Side-chain swaps in a minibinder against a DsrE family protein

The target is a DsrE family protein from a Saprospiraceae bacterium.

Target sequence: MNKSCYLLPLVILLYLTTAGYGQDIKHGPGPAIPTEGAVYYGYQPQHTVDTTMHYRVVFDIHAGEQNPDQINLLLNSIARFINLHTRYGVPLDHLHVAGVFHGSAGKDALNDAAYQERFGMPNPNTNLMHELKDAGVELFLCGQTAYSRGLQPSTLNPAVQLGLSAMTILTEYQQKGYALIRF

Starting binder sequence: DEREAGMQNFARYMKEFGGATDEEVAAFAAIEDPAARKRVMRVYYSEFRQAGVTSEQLRRDVVPMYPQ

The predicted pose of the binder on its target:
Amino acid sequence: MNKSCYLLPLVILLYLTTAGYGQDIKHGPGPAIPTEGAVYYGYQPQHTVDTTMHYRVVFDIHAGEQNPDQINLLLNSIARFINLHTRYGVPLDHLHVAGVFHGSAGKDALNDAAYQERFGMPNPNTNLMHELKDAGVELFLCGQTAYSRGLQPSTLNPAVQLGLSAMTILTEYQQKGYALIRF
Amino acid sequence: DEREAGMQNFARYMKEFGGATDEEVAAFAAIEDPAARKRVMRVYYSEFRQAGVTSEQLRRDVVPMYPQ
Repeated sequence: MNKSCYLLPLVILLYLTTAGYGQDIKHGPGPAIPTEGAVYYGYQPQHTVDTTMHYRVVFDIHAGEQNPDQINLLLNSIARFINLHTRYGVPLDHLHVAGVFHGSAGKDALNDAAYQERFGMPNPNTNLMHELKDAGVELFLCGQTAYSRGLQPSTLNPAVQLGLSAMTILTEYQQKGYALIRF
Repeated sequence: DEREAGMQNFARYMKEFGGATDEEVAAFAAIEDPAARKRVMRVYYSEFRQAGVTSEQLRRDVVPMYPQ
């Protein structure tokens, strides 16, 4: 009896397990941001993710959907970033994420009562903003947008802080070593 | 399966935290279009938040595939 018989089953088992994981592409939200931020996962990128890296990212949430019953897709990109990297082994506490609403995205920062008054429905982003805050994301509304668009700061979702301006937040975070993401 | 369990838990949350009637739960269960279903779910998520439901509860009960 030779060692080749024992090595062949081990190689096949290892090959099957890696092939199984790398070939079943799935799509879904969570787990870190449980209800939104759906991503494709299960593939093996050639550039491997550094799971020890601390990511510092500030998102420019410069536009919202015109239809008030739709979530902000740029806000959802924050959820996608977090869900994707945590699914690939980056600890949540290594993800240092901020976002600033401005422009047509300003309405998406309102609480449900203010959104209901303005659009006749609750804010579809409310739960997403709470989930992002629970995950440690810092969200800001541009103060210039707030006053130019009549978005009273007292009517913001509790997860959102009023900033002086989007220019201020984006500049300060980048000077603190945050990478800018603007889709 | 886990997806079916999550949808059943969502229906339970609709009644416990969202004020839904049995008729509203049945109407929700009958929605075939995923986008339309998600829009209804987002309305109930706001109700759940107002009732004090946390992200951890949603992760545990509604989207049970954690962690990956």

All structures and outcomes here were computed, not measured, by predicting each complex and assessing its interface.

Round 1. The swap S55->Y, in the binder's helix 4, replaced a serine that lay against the target's D134 and hydrogen-bonded to it. The variant ranked lower than the starting design. Tyrosine kept that bond and reached the target's P34 and E131, but binder R49 lost its hydrogen bond to target N127. The bulky ring may have disturbed its neighbor.

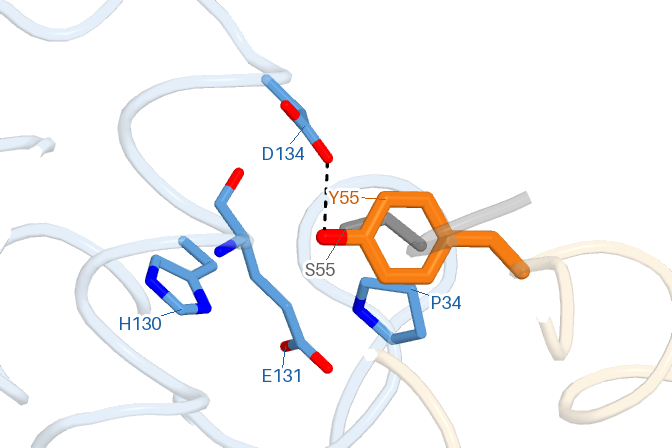
S55->Y beside target P34, H130, E131 and D134, with the old side chain gray, the new one orange and target residues blue. Throughout, dashed lines are the polar contacts of just the one model drawn; the text goes by what most predictions agree on, which may be fewer bonds.

Round 2. R42->K, S46->Y and Q50->G all altered helix 3. R42 had formed a salt bridge with target E36 and rested on I71 and P124, while S46 and Q50 only grazed the target around D112. Together the swaps were predicted to be severely damaging. No reliable binding arrangement emerged, so there were no new contacts to interpret and no single swap could be blamed.

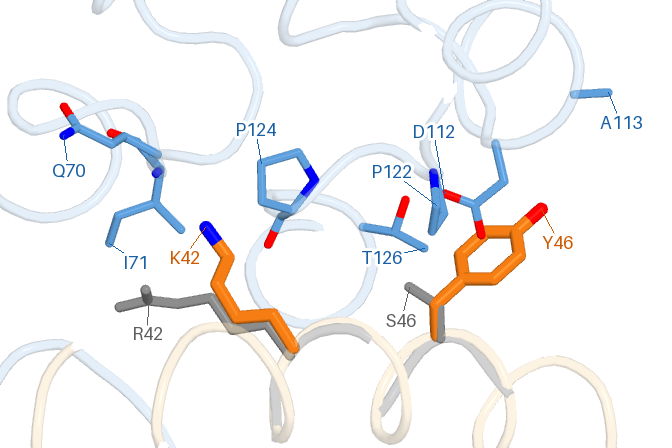
R42->K and S46->Y, overlaid on the earlier pose, near target I71, D112, P122, P124 and T126.

Round 3. E47->K reversed the charge of a helix 3 residue with no lasting target contact. The modelled interaction got stronger, and this became the working design. Lysine made no lasting contact either. A longer-range electrostatic effect is possible, since the nearby target surface carries several acidic residues.

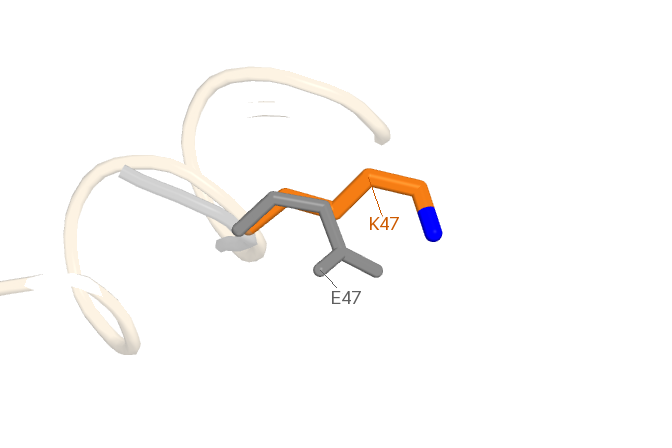
E47->K, with no target residue close enough to be drawn.

Round 4. R42->Q and R49->H removed two arginines from helix 3. R42 had paired with target E36 and touched I71; R49 had bridged to target D134, hydrogen-bonded to N127 and leaned on H130. The pair ranked lower than the working design. Glutamine retained only a hydrogen bond to E36, and histidine engaged only H130. Giving up both salt bridges at once may have been too costly.

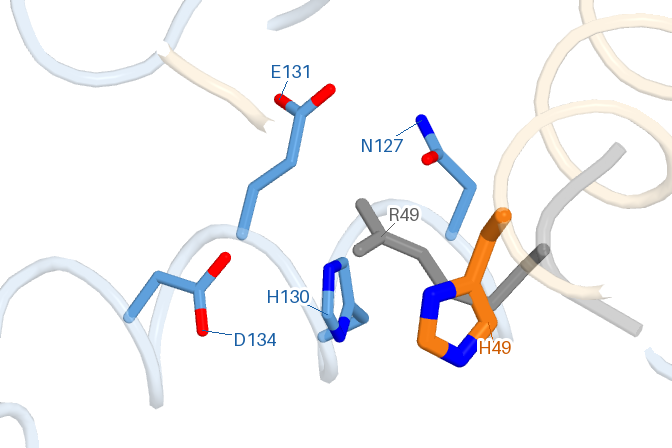
R49->H beside target N127, H130, E131 and D134.

Round 5. R49->E was combined with Q68->K. The arginine had held the target's N127, H130 and D134, and the backbone of the terminal glutamine had hydrogen-bonded to target Y41. The modelled interaction weakened. The binder adopted a different pose, with E49 bridging to target R87 and K68 making little contact. Repulsion between glutamate and D134 plausibly disfavored the original placement.

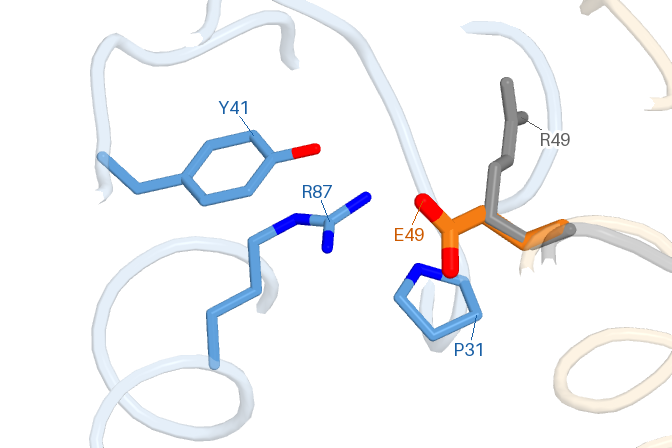
R49->E near target P31, Y41 and R87, with the old binder overlaid on the new pose.

Round 6. This round made V43->R, R49->H and Y66->F. V43 had skimmed target P122, R49 had engaged N127, H130 and D134, and Y66, in the binder's tail, had rested on target P29. The set was predicted to be tolerated, with no clear gain, and the working design stayed. R43 and F66 touched the target only lightly, while H49 lay against H130 and hydrogen-bonded to it. The salt bridge to D134 therefore seemed dispensable in this combination.

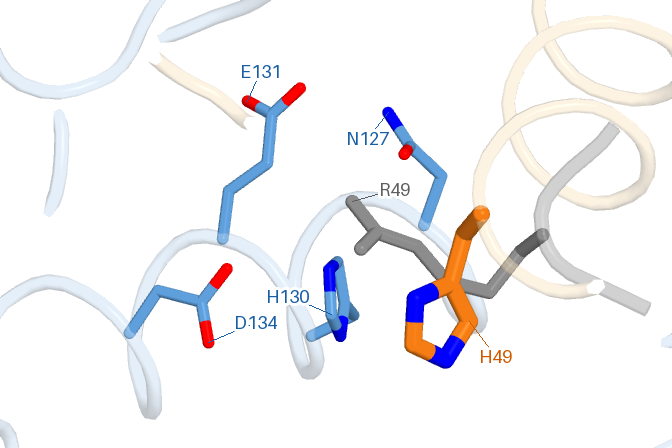
R49->H with target N127, H130, E131 and D134 around it.

Round 7. S46->F, R49->N and S55->Q came together. The serines had hydrogen-bonded to target D112 and D134, respectively, and R49 had spanned N127, H130 and D134. This variant ranked far lower. F46 settled against target T126, N127 and H130, and Q55 kept the D134 bond while reaching P34, but N49 had no persistent contact. The new ring may have taken space that residue 49 needed, or asparagine may have been too short.

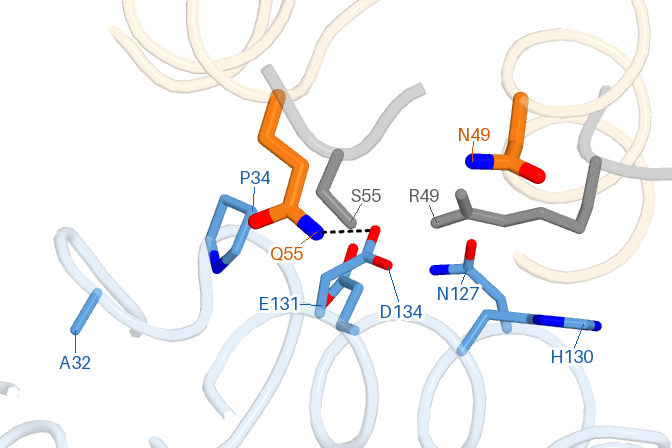
S55->Q and R49->N near target P34, N127, H130, E131 and D134.

Round 8. Q50->S shortened a helix 3 side chain that had no stable hold on the target. The modelled interaction was essentially unchanged, and the swap was not kept. Serine also stayed out of contact, which probably explains why it mattered so little.

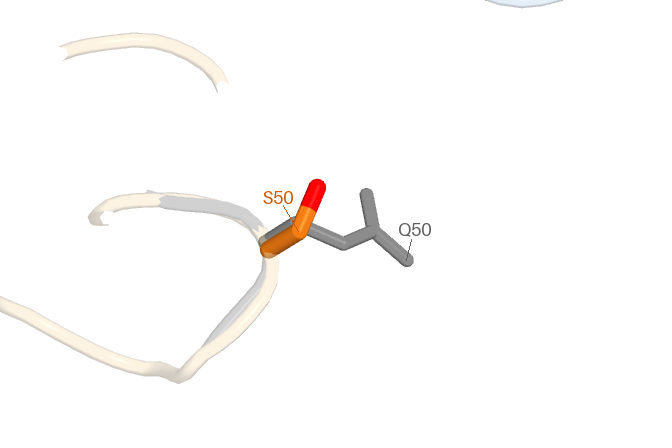
Q50->S, with no target residue within drawing range.

Round 9. The swaps were A26->E, R39->A and Y66->L. A26 sat in helix 2, off the interface; R39, in helix 3, had paired with target D69; and Y66 had lain on target P29. The combination was predicted to be damaging. Leucine preserved the P29 contact, and neither E26 nor A39 engaged the target. The lost salt bridge was the most visible cost, though it was not tested alone.

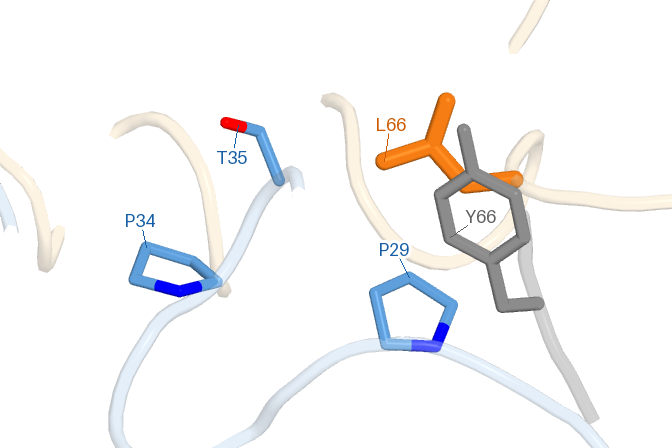
Y66->L beside target P29, P34 and T35.

Round 10. F17->Y, Y45->L and R49->H were made together. F17, in helix 1, had been clear of the target; Y45 had covered target T35 and N127; and R49 had held N127, H130 and D134. The trio ranked higher and became the working design. Y17 stayed clear, L45 kept both contacts, and H49 bonded to H130. Binder S46 also gained a hydrogen bond to the backbone of target N127. Smaller side chains may have let helix 3 sit closer, but no one swap could take the credit.

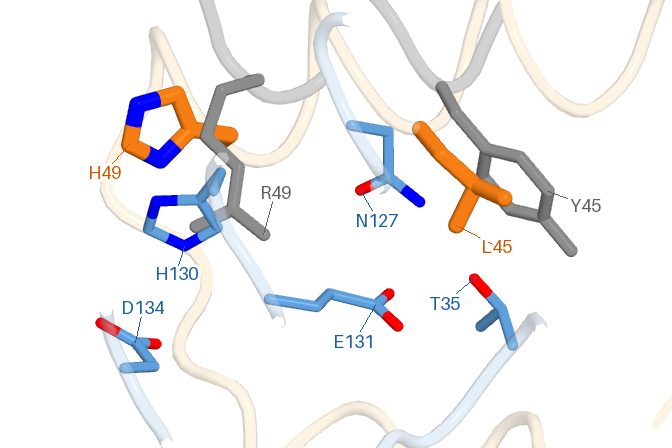
R49->H and Y45->L facing target T35, N127, H130, E131 and D134.

Round 11. R42->Y was paired with P67->R. R42 had bridged to target E36 and touched I71, while the tail proline had brushed target H27 and G28. The modelled interaction became much weaker. Tyrosine lay on I71 and P124 without a salt bridge, R67 found no partner, and binder K38 lost its hydrogen bond to the backbone of target T35. Nonpolar contact at position 42 apparently could not replace the charge pair, although the tail swap may have contributed.

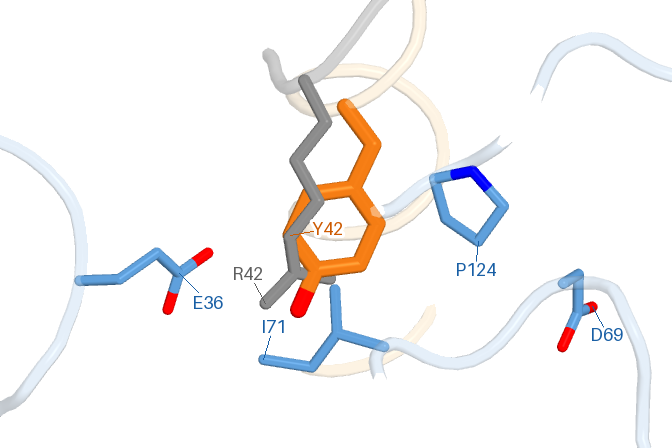
R42->Y among target E36, D69, I71 and P124.

Round 12. S55->I and L58->M changed helix 4, where S55 had hydrogen-bonded to target D134 and L58 had rested on P34. The prediction was that they were damaging. Isoleucine pressed against target H130, E131 and D134 with no hydrogen bond, and methionine only skimmed T35. A nonpolar group probably suited those carboxylates poorly, and the P34 contact was gone too.

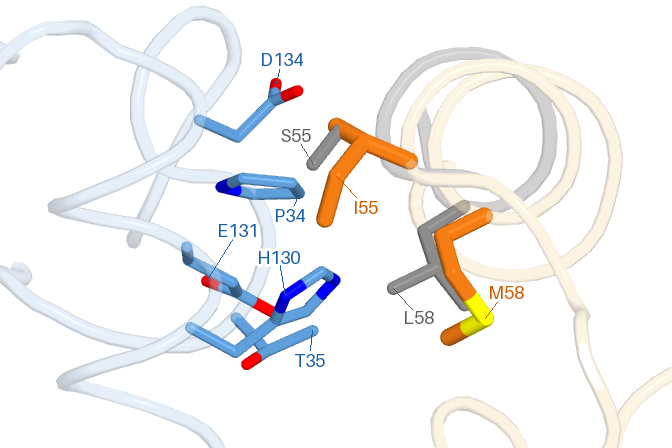
S55->I and L58->M near target P34, T35, H130, E131 and D134.

Round 13. This round brought L45->F, L58->F and Y66->E. On the target, L45 had touched T35 and N127, L58 had touched P34, and Y66 had covered P29 and T35. The result ranked below the working design. F45 kept the leucine's partners, but F58 moved to T35 and E66 lost P29. Reduced cover over the two prolines may account for the decline.

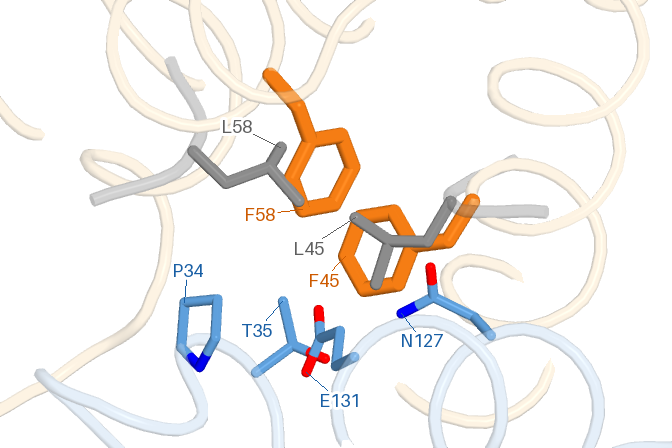
L45->F and L58->F beside target P34, T35, N127 and E131.

Round 14. Q50->S returned alongside V63->Y in helix 4. Q50 had been at the fringe of target D112, and V63 had touched only P34. The pair was predicted to be advantageous and became the working design. The pose shifted, S50 hydrogen-bonded to D112, and Y63 spread over target P34, T35 and E131 while hydrogen-bonding to N127. Tyrosine, offering both a broad ring and a hydroxyl, was the likelier driver because Q50->S alone had been neutral earlier, but the serine's new bond may have helped.

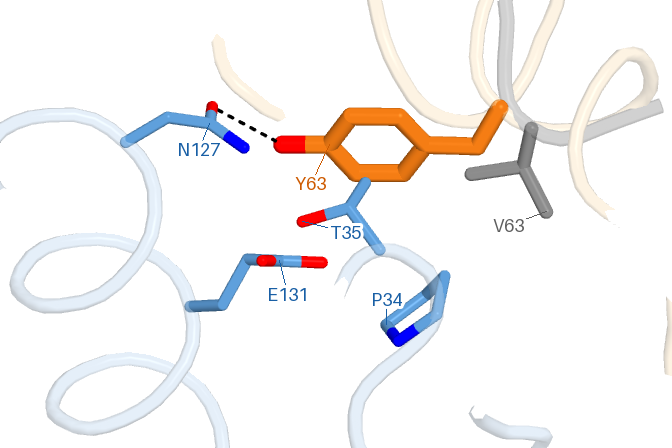
V63->Y near target P34, T35, N127 and E131, with the old binder overlaid on the new pose.

Round 15. L45->M and H49->L replaced a leucine lying on target N127 and a histidine that bonded to N127 and touched T126 and H130. The modelled interaction got weaker. M45 still met N127, but L49 lost T126 and the hydrogen bond, and binder S46 and S50 lost their bonds to target N123 and D112. Leucine's inability to hydrogen-bond on this polar surface was a plausible cause.

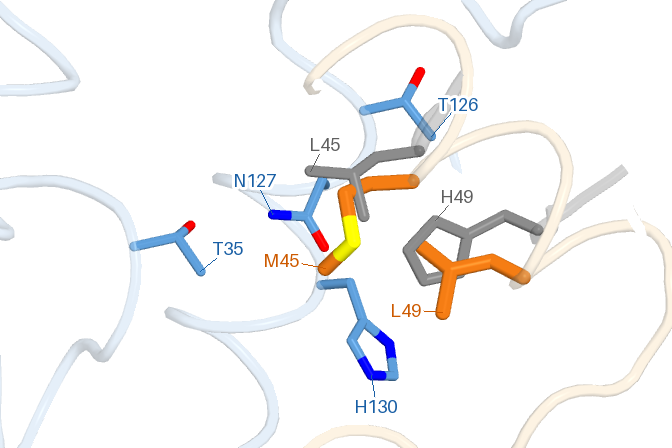
H49->L and L45->M against target T35, T126, N127 and H130.

Round 16. R42->K was made alone, at the arginine that bridged to target E36 and lay across I71 and P124. It ranked far lower. Despite its positive charge, lysine kept only the I71 contact; the pose shifted, and binder K38 and S50 lost hydrogen bonds to target T35 and D112. Arginine's longer reach and flat guanidinium group were probably needed to pair and pack at once, consistent with every variant that replaced it.

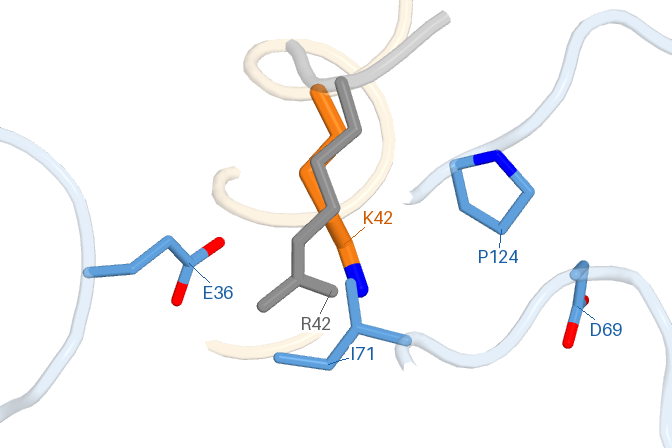
R42->K among target E36, D69, I71 and P124.

Round 17. V43->I, R59->E and Q68->L were combined. V43 had sat on target P122, R59 had just reached D134, and Q68 had loosely met P29, P31, Y41 and R87. These swaps were predicted to be damaging. I43 kept P122 and L68 rested on P31, but E59 placed a negative charge near D134. That repulsion may have outweighed the added packing.

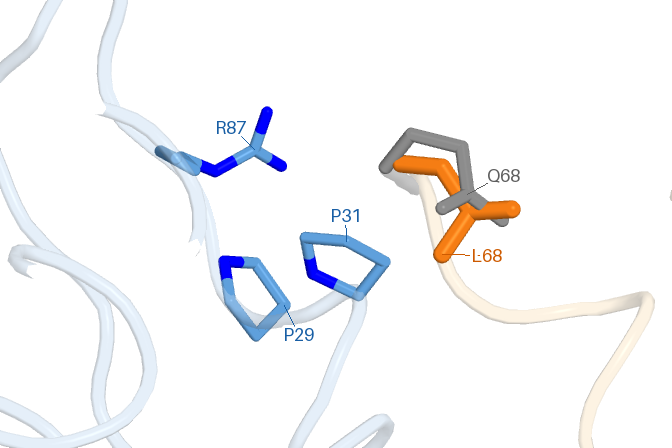
Q68->L near target P29, P31 and R87.

Round 18. L45->A trimmed the helix 3 leucine that lay against target N127. The modelled interaction weakened. Alanine still touched N127, but the pose shifted, and binder R42, S46 and H49 lost contacts with target P124, N123 and T126, respectively. Leucine's bulk seemed to help position the helix.

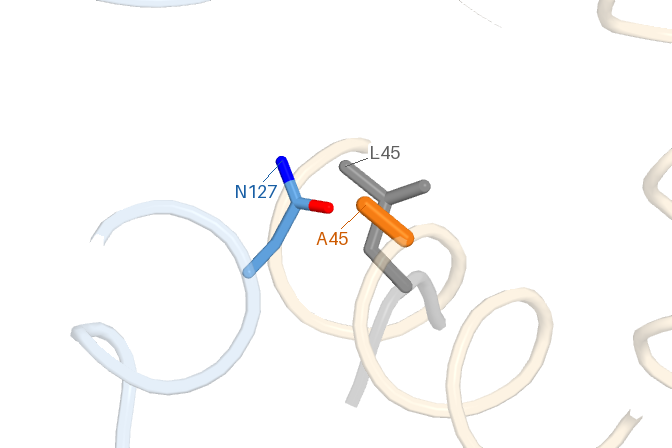
L45->A beside target N127.

The best design overall came from round 14 and ranked far higher than the start. It carried F17->Y, Y45->L, E47->K, R49->H, Q50->S and V63->Y.

Final binder sequence: DEREAGMQNFARYMKEYGGATDEEVAAFAAIEDPAARKRVMRVYLSKFHSAGVTSEQLRRDVYPMYPQ

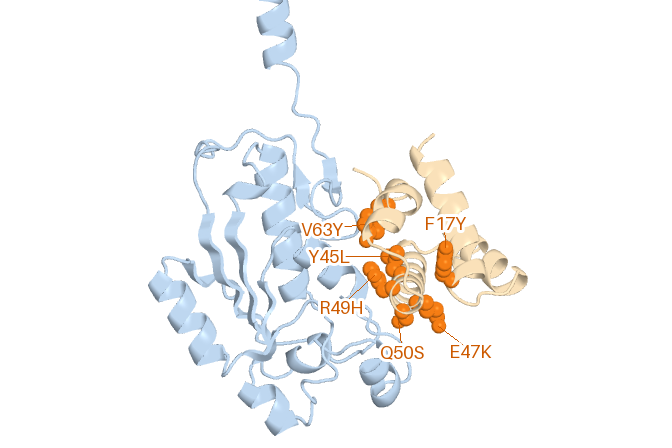
The whole final complex, with the target pale blue, the binder pale orange and side chains that differ from the start as orange spheres.

For this target, the predictions favor a binder whose helix 3 presents positive charges to the acidic loop residues: K38 and R42 to target E36, and R39 to target D69. Position 42 showed the clearest requirement, with even lysine a poor substitute for arginine. Further along, the favored design has a medium-sized nonpolar leucine at 45 against target N127, and a histidine at 49 that can both pack and hydrogen-bond along target T126, N127 and H130. Small polar serines at 46, 50 and 55 bond to the target's N123 backbone, D112 and D134. Tyrosine at 63 covers target P34 and T35 and bonds to N127, while binder V43 and P67 rest on target P122 and P29. Lysine is preferred to glutamate at 47, even without a direct contact.

The predictions argue against replacing R42, shrinking position 45 to alanine or putting tyrosine at 55. Less certainly, because those swaps came in groups, they also disfavor large rings at 46, a nonpolar residue at 49 or 55, and acidic side chains near the target's D134.